# Designing an antibody Fv against the B5 domain of the Streptococcus thermophilus phenylalanine–tRNA ligase beta subunit

Target sequence: TEPVQVSTSLDYVNVRLGTELTFADIEDVFAKLGFGLTGDADRFTVSVPRRRWDISIQADLVEEIARIYGYEKLPT

Starting Fv, with its heavy (H:) and light (L:) chains each numbered sequentially: VH: QITLKESGPTLVKPTQTLTLTCTFSGFSLSDGGIEVSWIRQPPGKALEWLASILIFDRKAYNPSLKSRLTVTKDTSKNQVVLTMTNMDPVDTATYYCARLENNALAYWGQGTLVTVSS VL: DIQMTQSPSSLSTSVGDRVTITCRASQDVKFYLAWYQQKPGKAPKLLIYDADKLASGVASRFSGSGSGTDFTFTISSLQPEDVATYFCQQSFSLLTTFGQGTKLEIK

Here is the predicted structure of the unmutated complex.
């Protein structure tokens, strides 16, 4: 029943996606997913429900952020 | 159990092209979020990063070696392949593949020594 | 390129001693720093990630601290099996780089 805690940074996200997302954008994504979020742009931790066993590392967080943010908004 | 294993020739002549294959067990490259790096270590010397395949199939190369390196992914064989052209005796090293996790190289292959000798 | 400089290059000390190794980055890498242990003939083993987080299965005598450009790796009480070379690595940049290593020996 306990959520998995997964940490990353805004830098990791933006470098991998080629974007300039803000921490507010990150907050919005995880609010839409209903996941807990603590920390700040330098290091934030997402509480991932156990039903999402596919999200366990920071690369998985980036994939979810890309999906919720919108793949069509990403640079080519 | 997650394992990585490097394979390829152990002896290469100068000017030849080295092709090394990293084969993965315990996870699939077709799963999202898998990032893999190639690193080498000349005998008695420091580790040197060569190349990575990151999420979204983004590739990064060591700039001092970029013109000589190509890294590719074959998800059907669960393999990543490194190609390095124009080998020279200074390229003699143990070559490792490793999986990135949590900003670090969490899983390493055993390494394969490649000797470049005229 | 971000250069990583380790200090000292080698260290000889006694079982039970506290060991400290430092790593300095040529520019700010925030907390994106890892520490590895490598024994002769073996692949490196991850000990510390994100500057201060202990990797799974790693003994609690190992720890890391620091941020920005100055990082410290500590073994609180040296054990015989800790004889190895230790490397730091920055992962702030996609162009990840390693320190030159610190060889640790027992007197």

All structures and binding effects here are computed predictions, not measurements.

## Candidate 1: H:F56→A

Is the H:F56→A variant predicted to outperform the starting design at binding?

Result: No, it underperforms. In CDR-H2, H:F56 rests against target L17 and Y71, whereas alanine cannot be placed with confidence. Losing the ring's hydrophobic contact is a plausible but uncertain explanation. The starting design stays.

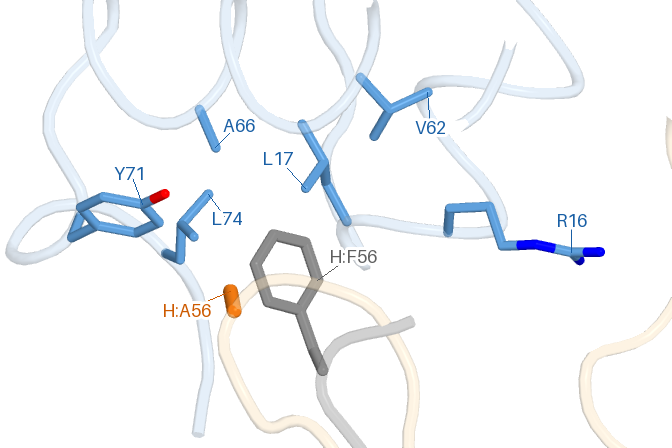
H:F56→A near target L17 and Y71, with the old side chain gray, the new one orange and target residues blue. The close-ups each come from a single predicted structure, whose polar contacts are dashed; the discussion ignores those that don't recur across predictions.

## Candidate 2: H:E101→P

Is the H:E101→P variant expected to bind the target worse?

Result: No, about equally. This CDR-H3 glutamate lies against target I57. Proline makes no consistent contact, but neighboring H:N102 now meets target Q58, perhaps compensating. The mutation is not kept.

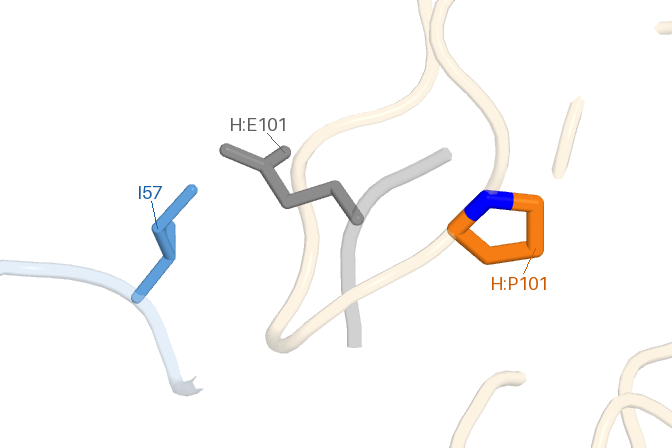
H:E101→P beside target I57.

## Candidate 3: L:Y32→H

Is L:Y32→H likely to hurt the modelled interaction?

Result: No, it should actually help. In CDR-L1, histidine keeps tyrosine's hydrogen bond to target S9, though not its packing there. Meanwhile H:N103 trades a hydrogen bond with target Q58 for contact with target Y12. The smaller polar ring may let the loops settle more comfortably. This becomes the best design so far.

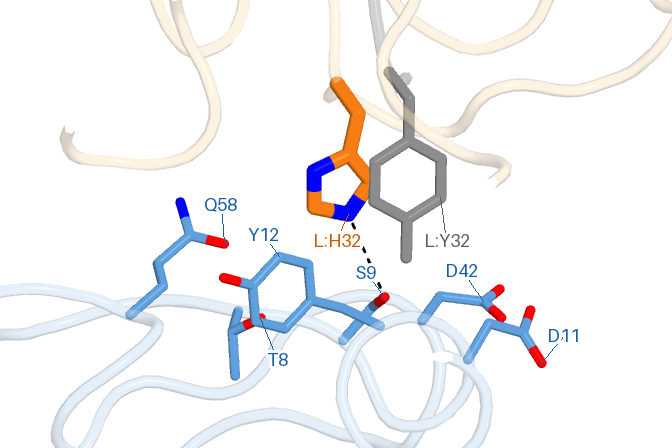
L:Y32→H among target S9, Y12 and Q58.

## Candidate 4: L:F92→L

Does L:F92→L compromise predicted binding relative to the best design so far?

Result: No, it's an improvement. The CDR-L3 phenylalanine presses against target D11, while leucine only grazes target D11 and V15, and L:K30 gains packing against D11. Removing a bulky ring may give that lysine better access to its acidic partner. The mutation is carried forward.

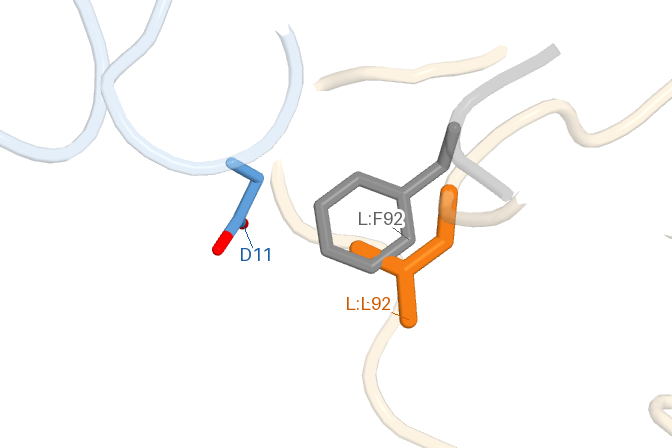
L:F92→L beside target D11.

## Candidate 5: H:N103→Q

How is predicted binding affected by H:N103→Q?

Result: It isn't, really. Either amide at this CDR-H3 position lies against target Y12, and the longer glutamine adds a hydrogen bond to target Q58. That bond may only repay the cost of ordering a more flexible side chain. Asparagine stays.

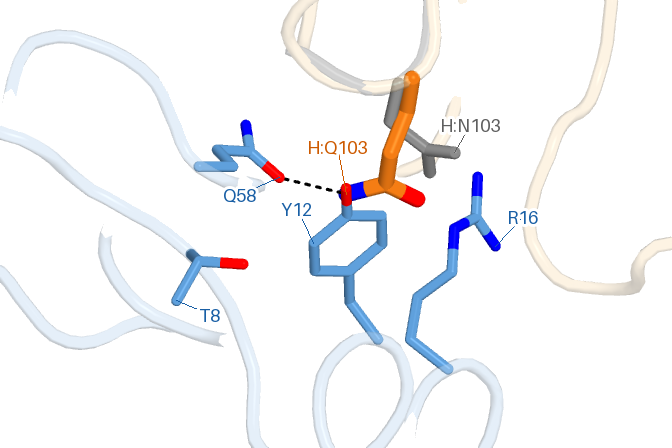
H:N103→Q near target Y12 and Q58.

## Candidate 6: H:F56→I

Is H:F56→I bad news for predicted binding?

Result: Yes, it's bad news. The phenylalanine now spans target L17, E63, A66 and Y71, of which isoleucine reaches only Y71. H:N102 also lets go of target Q58, and L:D50 of target R43. Hydrophobicity alone seems insufficient: like alanine, isoleucine lacks the ring's breadth. Phenylalanine stays.

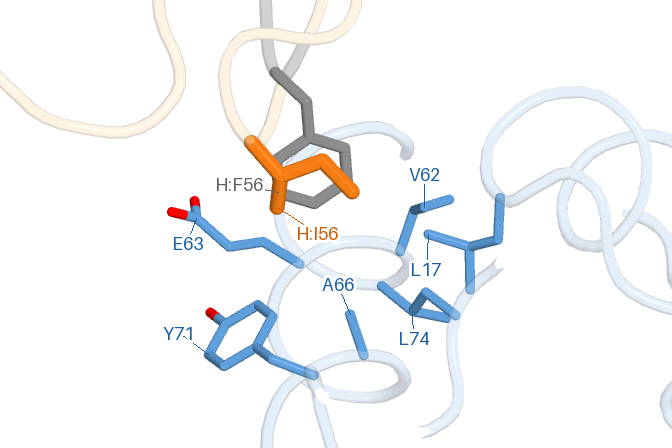
H:F56→I among target L17, E63, A66 and Y71.

## Candidate 7: H:N102→S

Is the H:N102→S variant predicted to outperform the best design so far?

Result: No, it underperforms. This CDR-H3 asparagine sits against target I57 and Q58 and hydrogen-bonds to the Q58 backbone. Serine, probably too short to do the same, merely brushes Q58. Hydrogen bonds from H:G33 to target E63 and from L:D50 to target Q58 also disappear. The mutation is dropped.

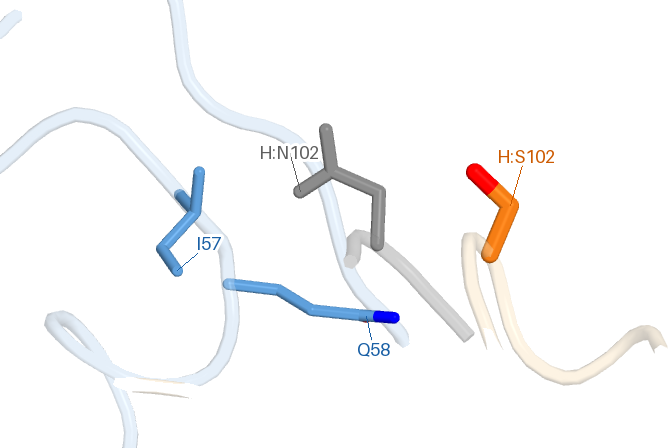
H:N102→S beside target I57 and Q58.

## Candidate 8: L:F31→T

Is the L:F31→T variant expected to bind worse?

Result: Yes, worse. The CDR-L1 ring leans on target R43, and aromatic faces generally suit arginine's flat, charged tip. Threonine, apparently too small, finds no lasting contact, and H:N102 loses its hold on target I57 and Q58. Phenylalanine stays.

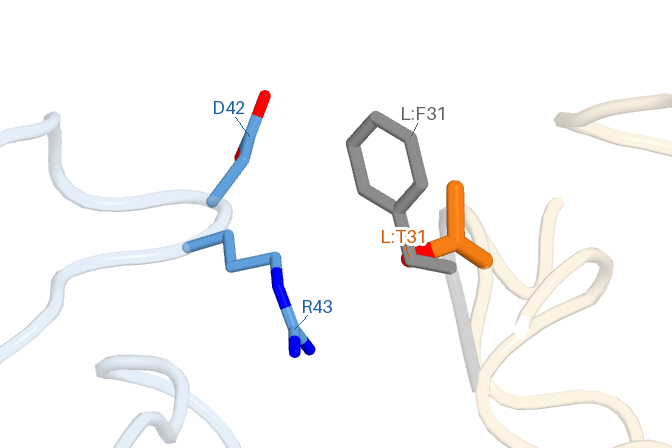
L:F31→T near target D42 and R43.

## Candidate 9: L:F31→W

Is L:F31→W likely to hurt the modelled interaction?

Result: Yes, it likely hurts it. Tryptophan keeps phenylalanine's contact with target R43, spreads onto target T8, S9 and D42, and hydrogen-bonds to the D42 backbone. These richer contacts do not explain the decline. The mutation is dropped.

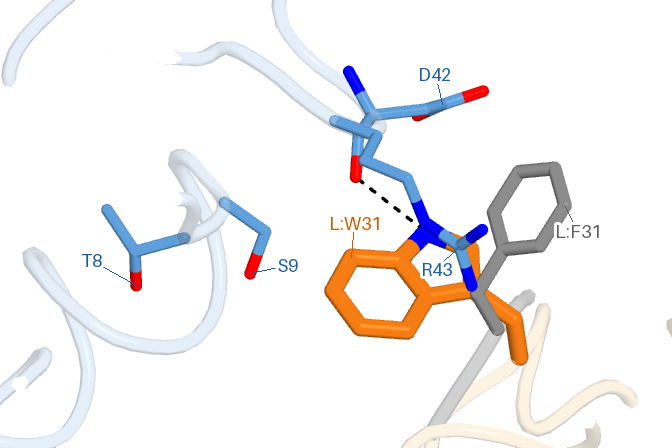
L:F31→W among target T8, S9, D42 and R43.

## Candidate 10: L:K30→L

Does L:K30→L compromise predicted binding relative to the best design so far?

Result: No, it matches it. This CDR-L1 lysine forms salt bridges with target D11 and D42, while leucine simply rests against D42. H:I55 and H:N102 also lose contacts. Gains elsewhere may compensate: H:N103 hydrogen-bonds to target R16, and L:F31 and L:H32 settle against target T8 and S9, respectively. Lysine stays.

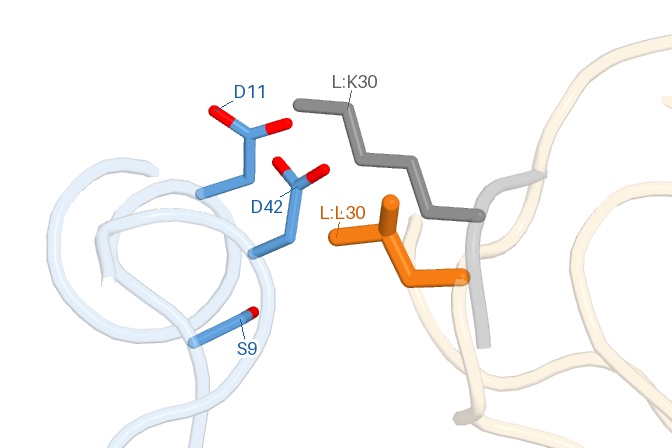
L:K30→L near target S9, D11 and D42.

## Candidate 11: L:D50→H

How is predicted binding affected by L:D50→H?

Result: Negatively. In CDR-L2, aspartate makes a backbone hydrogen bond with target R43 and also bonds to target Q58. Histidine only skims these residues and target S7. Its bulkier ring probably cannot reproduce the small acid's bonding geometry. Aspartate stays.

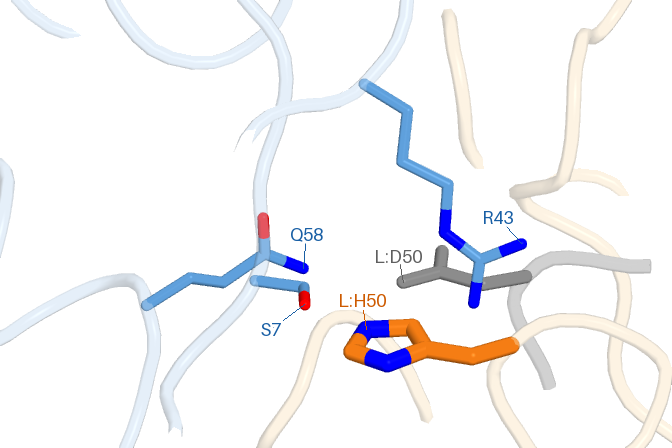
L:D50→H among target S7, R43 and Q58.

## Candidate 12: L:D52→E

Is L:D52→E bad news for predicted binding?

Result: Yes, it's bad news. Either acid at this CDR-L2 position forms a salt bridge with target R43. With glutamate, however, H:E101 and H:N102 leave target I57, and H:N102 loses its bond to the target Q58 backbone. Accommodating the extra length may shift the Fv. The mutation is dropped.

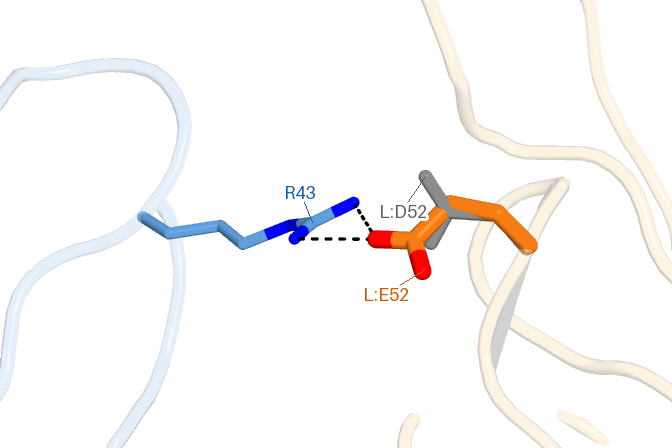
L:D52→E beside target R43, with the old binder laid onto the new pose.

## Candidate 13: L:K30→F

Is the L:K30→F variant predicted to outperform the best design so far?

Result: No, it underperforms by a wide margin. Phenylalanine lies against target D42, giving up lysine's salt bridges and its packing with target D11. Leucine loses these without penalty, so charge alone cannot be the reason. A large, rigid ring may fit poorly beside these acids. Lysine stays.

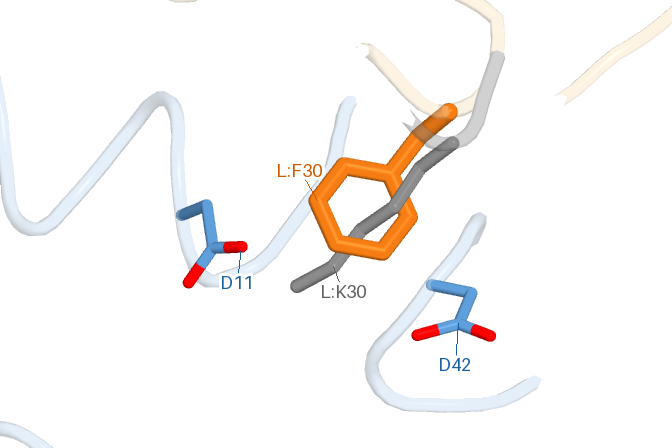
L:K30→F near target D11 and D42.

## Candidate 14: H:N102→L

Is the H:N102→L variant expected to bind worse?

Result: Yes, worse. Leucine hardly reaches target Q58, losing asparagine's hydrogen bond there and its contact with target I57. The flanking H:E101 and H:N103 lose packing too. Together with serine, this suggests that both size and polarity matter to the loop's shape. Asparagine stays.

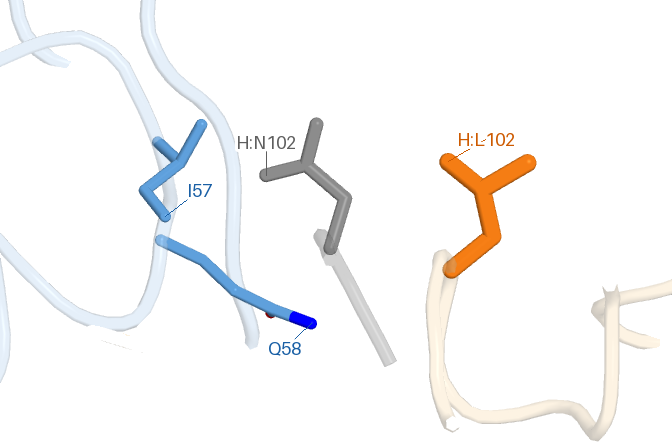
H:N102→L beside target I57 and Q58.

## Candidate 15: L:K30→T

Is L:K30→T likely to hurt the modelled interaction?

Result: Yes, it likely hurts it. Threonine forfeits the salt bridges to target D11 and D42 and only grazes D42. It offers neither lysine's charge nor leucine's packing, which may be why new contacts with target Y12 and R16 elsewhere fall short. The mutation is dropped.

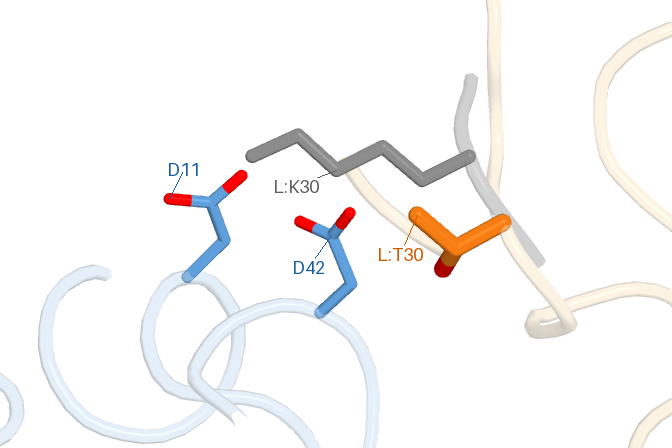
L:K30→T near target D11 and D42.

## Candidate 16: H:E101→D

Does H:E101→D compromise predicted binding relative to the best design so far?

Result: No, it's an improvement. The shorter acid largely withdraws from target I57, while H:N102 releases target Q58 and H:I55 leaves target R16. In exchange, L:K30 packs against target D42, and L:F31 against target S7 and S8. The benefit may therefore be indirect, through a closer fit of CDR-L1. The mutation is carried forward.

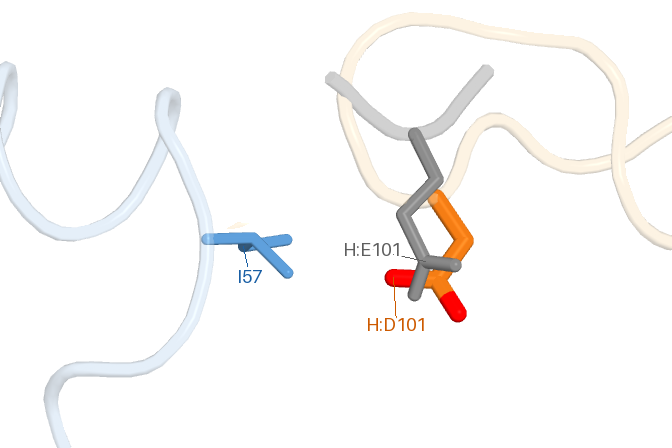
H:E101→D beside target I57.

## Candidate 17: H:G32→V

How is predicted binding affected by H:G32→V?

Result: Negatively. This CDR-H1 glycine makes only faint contact with target D60 and E63. Valine presses against E63, but the backbone hydrogen bond from H:G33 to that residue disappears. Glycine's small size or flexibility probably permits that bond. Glycine stays.

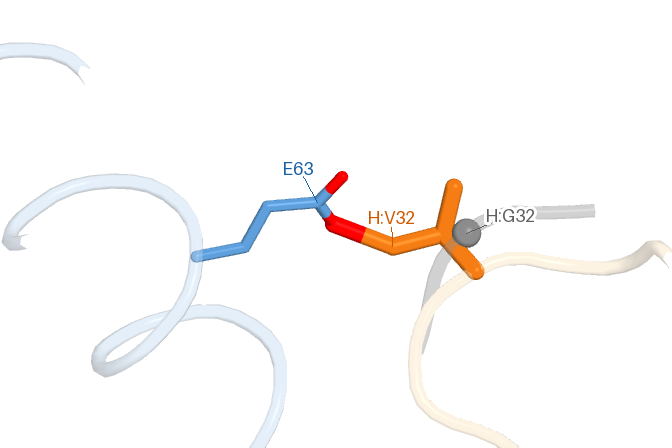
H:G32→V beside target E63.

## Candidate 18: H:R58→I

Is H:R58→I bad news for predicted binding?

Result: Yes, it's bad news. The CDR-H2 arginine hydrogen-bonds to the backbone of target V15 and R16. Isoleucine can only lean on R16, and H:F56 slips from target A66 and Y71 toward V62. The lost bonds and the shifted ring may both contribute. Arginine stays.

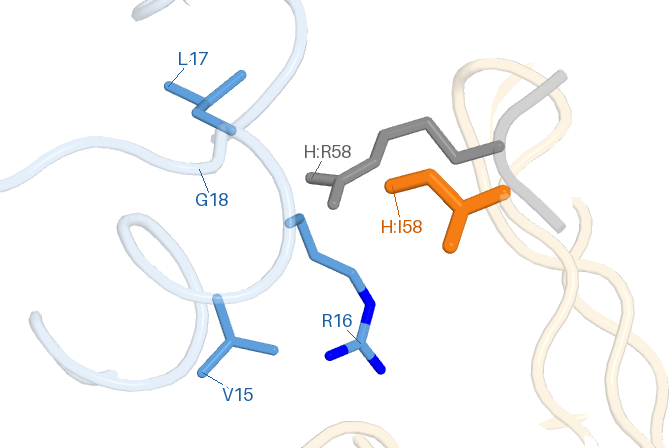
H:R58→I near target V15 and R16.

## The final design

The best design overall is candidate 16, which combines L:Y32→H, L:F92→L and H:E101→D. It is predicted to bind far better than the start, with a confidently modelled interface.

Final sequence: VH: QITLKESGPTLVKPTQTLTLTCTFSGFSLSDGGIEVSWIRQPPGKALEWLASILIFDRKAYNPSLKSRLTVTKDTSKNQVVLTMTNMDPVDTATYYCARLDNNALAYWGQGTLVTVSS VL: DIQMTQSPSSLSTSVGDRVTITCRASQDVKFHLAWYQQKPGKAPKLLIYDADKLASGVASRFSGSGSGTDFTFTISSLQPEDVATYFCQQSLSLLTTFGQGTKLEIK

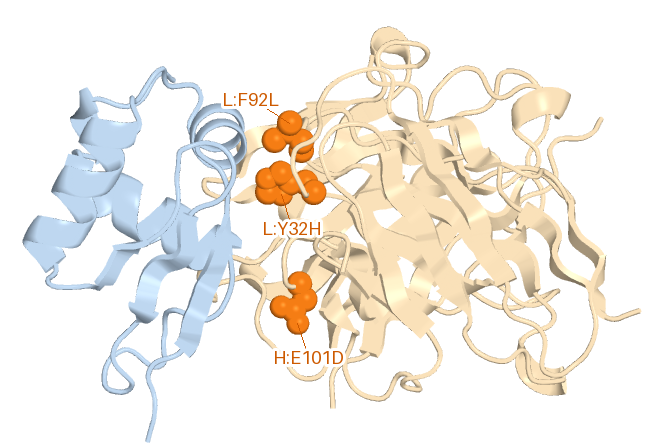
The whole final complex, with the target pale blue, the binder pale orange and the side chains that differ from the start as orange spheres.

## What this target wants from a binder

On the heavy chain, the predictions favor a broad aromatic ring at H:56 over target L17, E63, A66 and Y71, and arginine at H:58 to bond with the target backbone. Glycine at H:32 appears to protect the bond from H:G33 to target E63. CDR-H3 fares best with aspartate at H:101 and asparagine at H:102, although neither ends up in firm contact, while H:103 accepts either amide against target Y12.

On the light chain, they favor medium-sized residues near target S9, D11 and Y12: histidine at L:32 and leucine at L:92. Around target R43 and Q58, they prefer phenylalanine at L:31 and short acids at L:50 and L:52. Lysine at L:30 complements target D11 and D42, though leucine does about as well.

The modelled interface also includes a salt bridge from H:E35 to target R16, with H:L54 against that same arginine, H:I55 against target V62 and E63, and L:L94 against target V15. Alternatives at these positions are untested.

The predictions disfavor phenylalanine at L:30 most strongly. They also argue against threonine there, shrinking H:F56, resizing L:F31 and lengthening L:D52. Added contacts do not guarantee better predicted binding, and the gains here all come from modestly smaller side chains of related chemistry.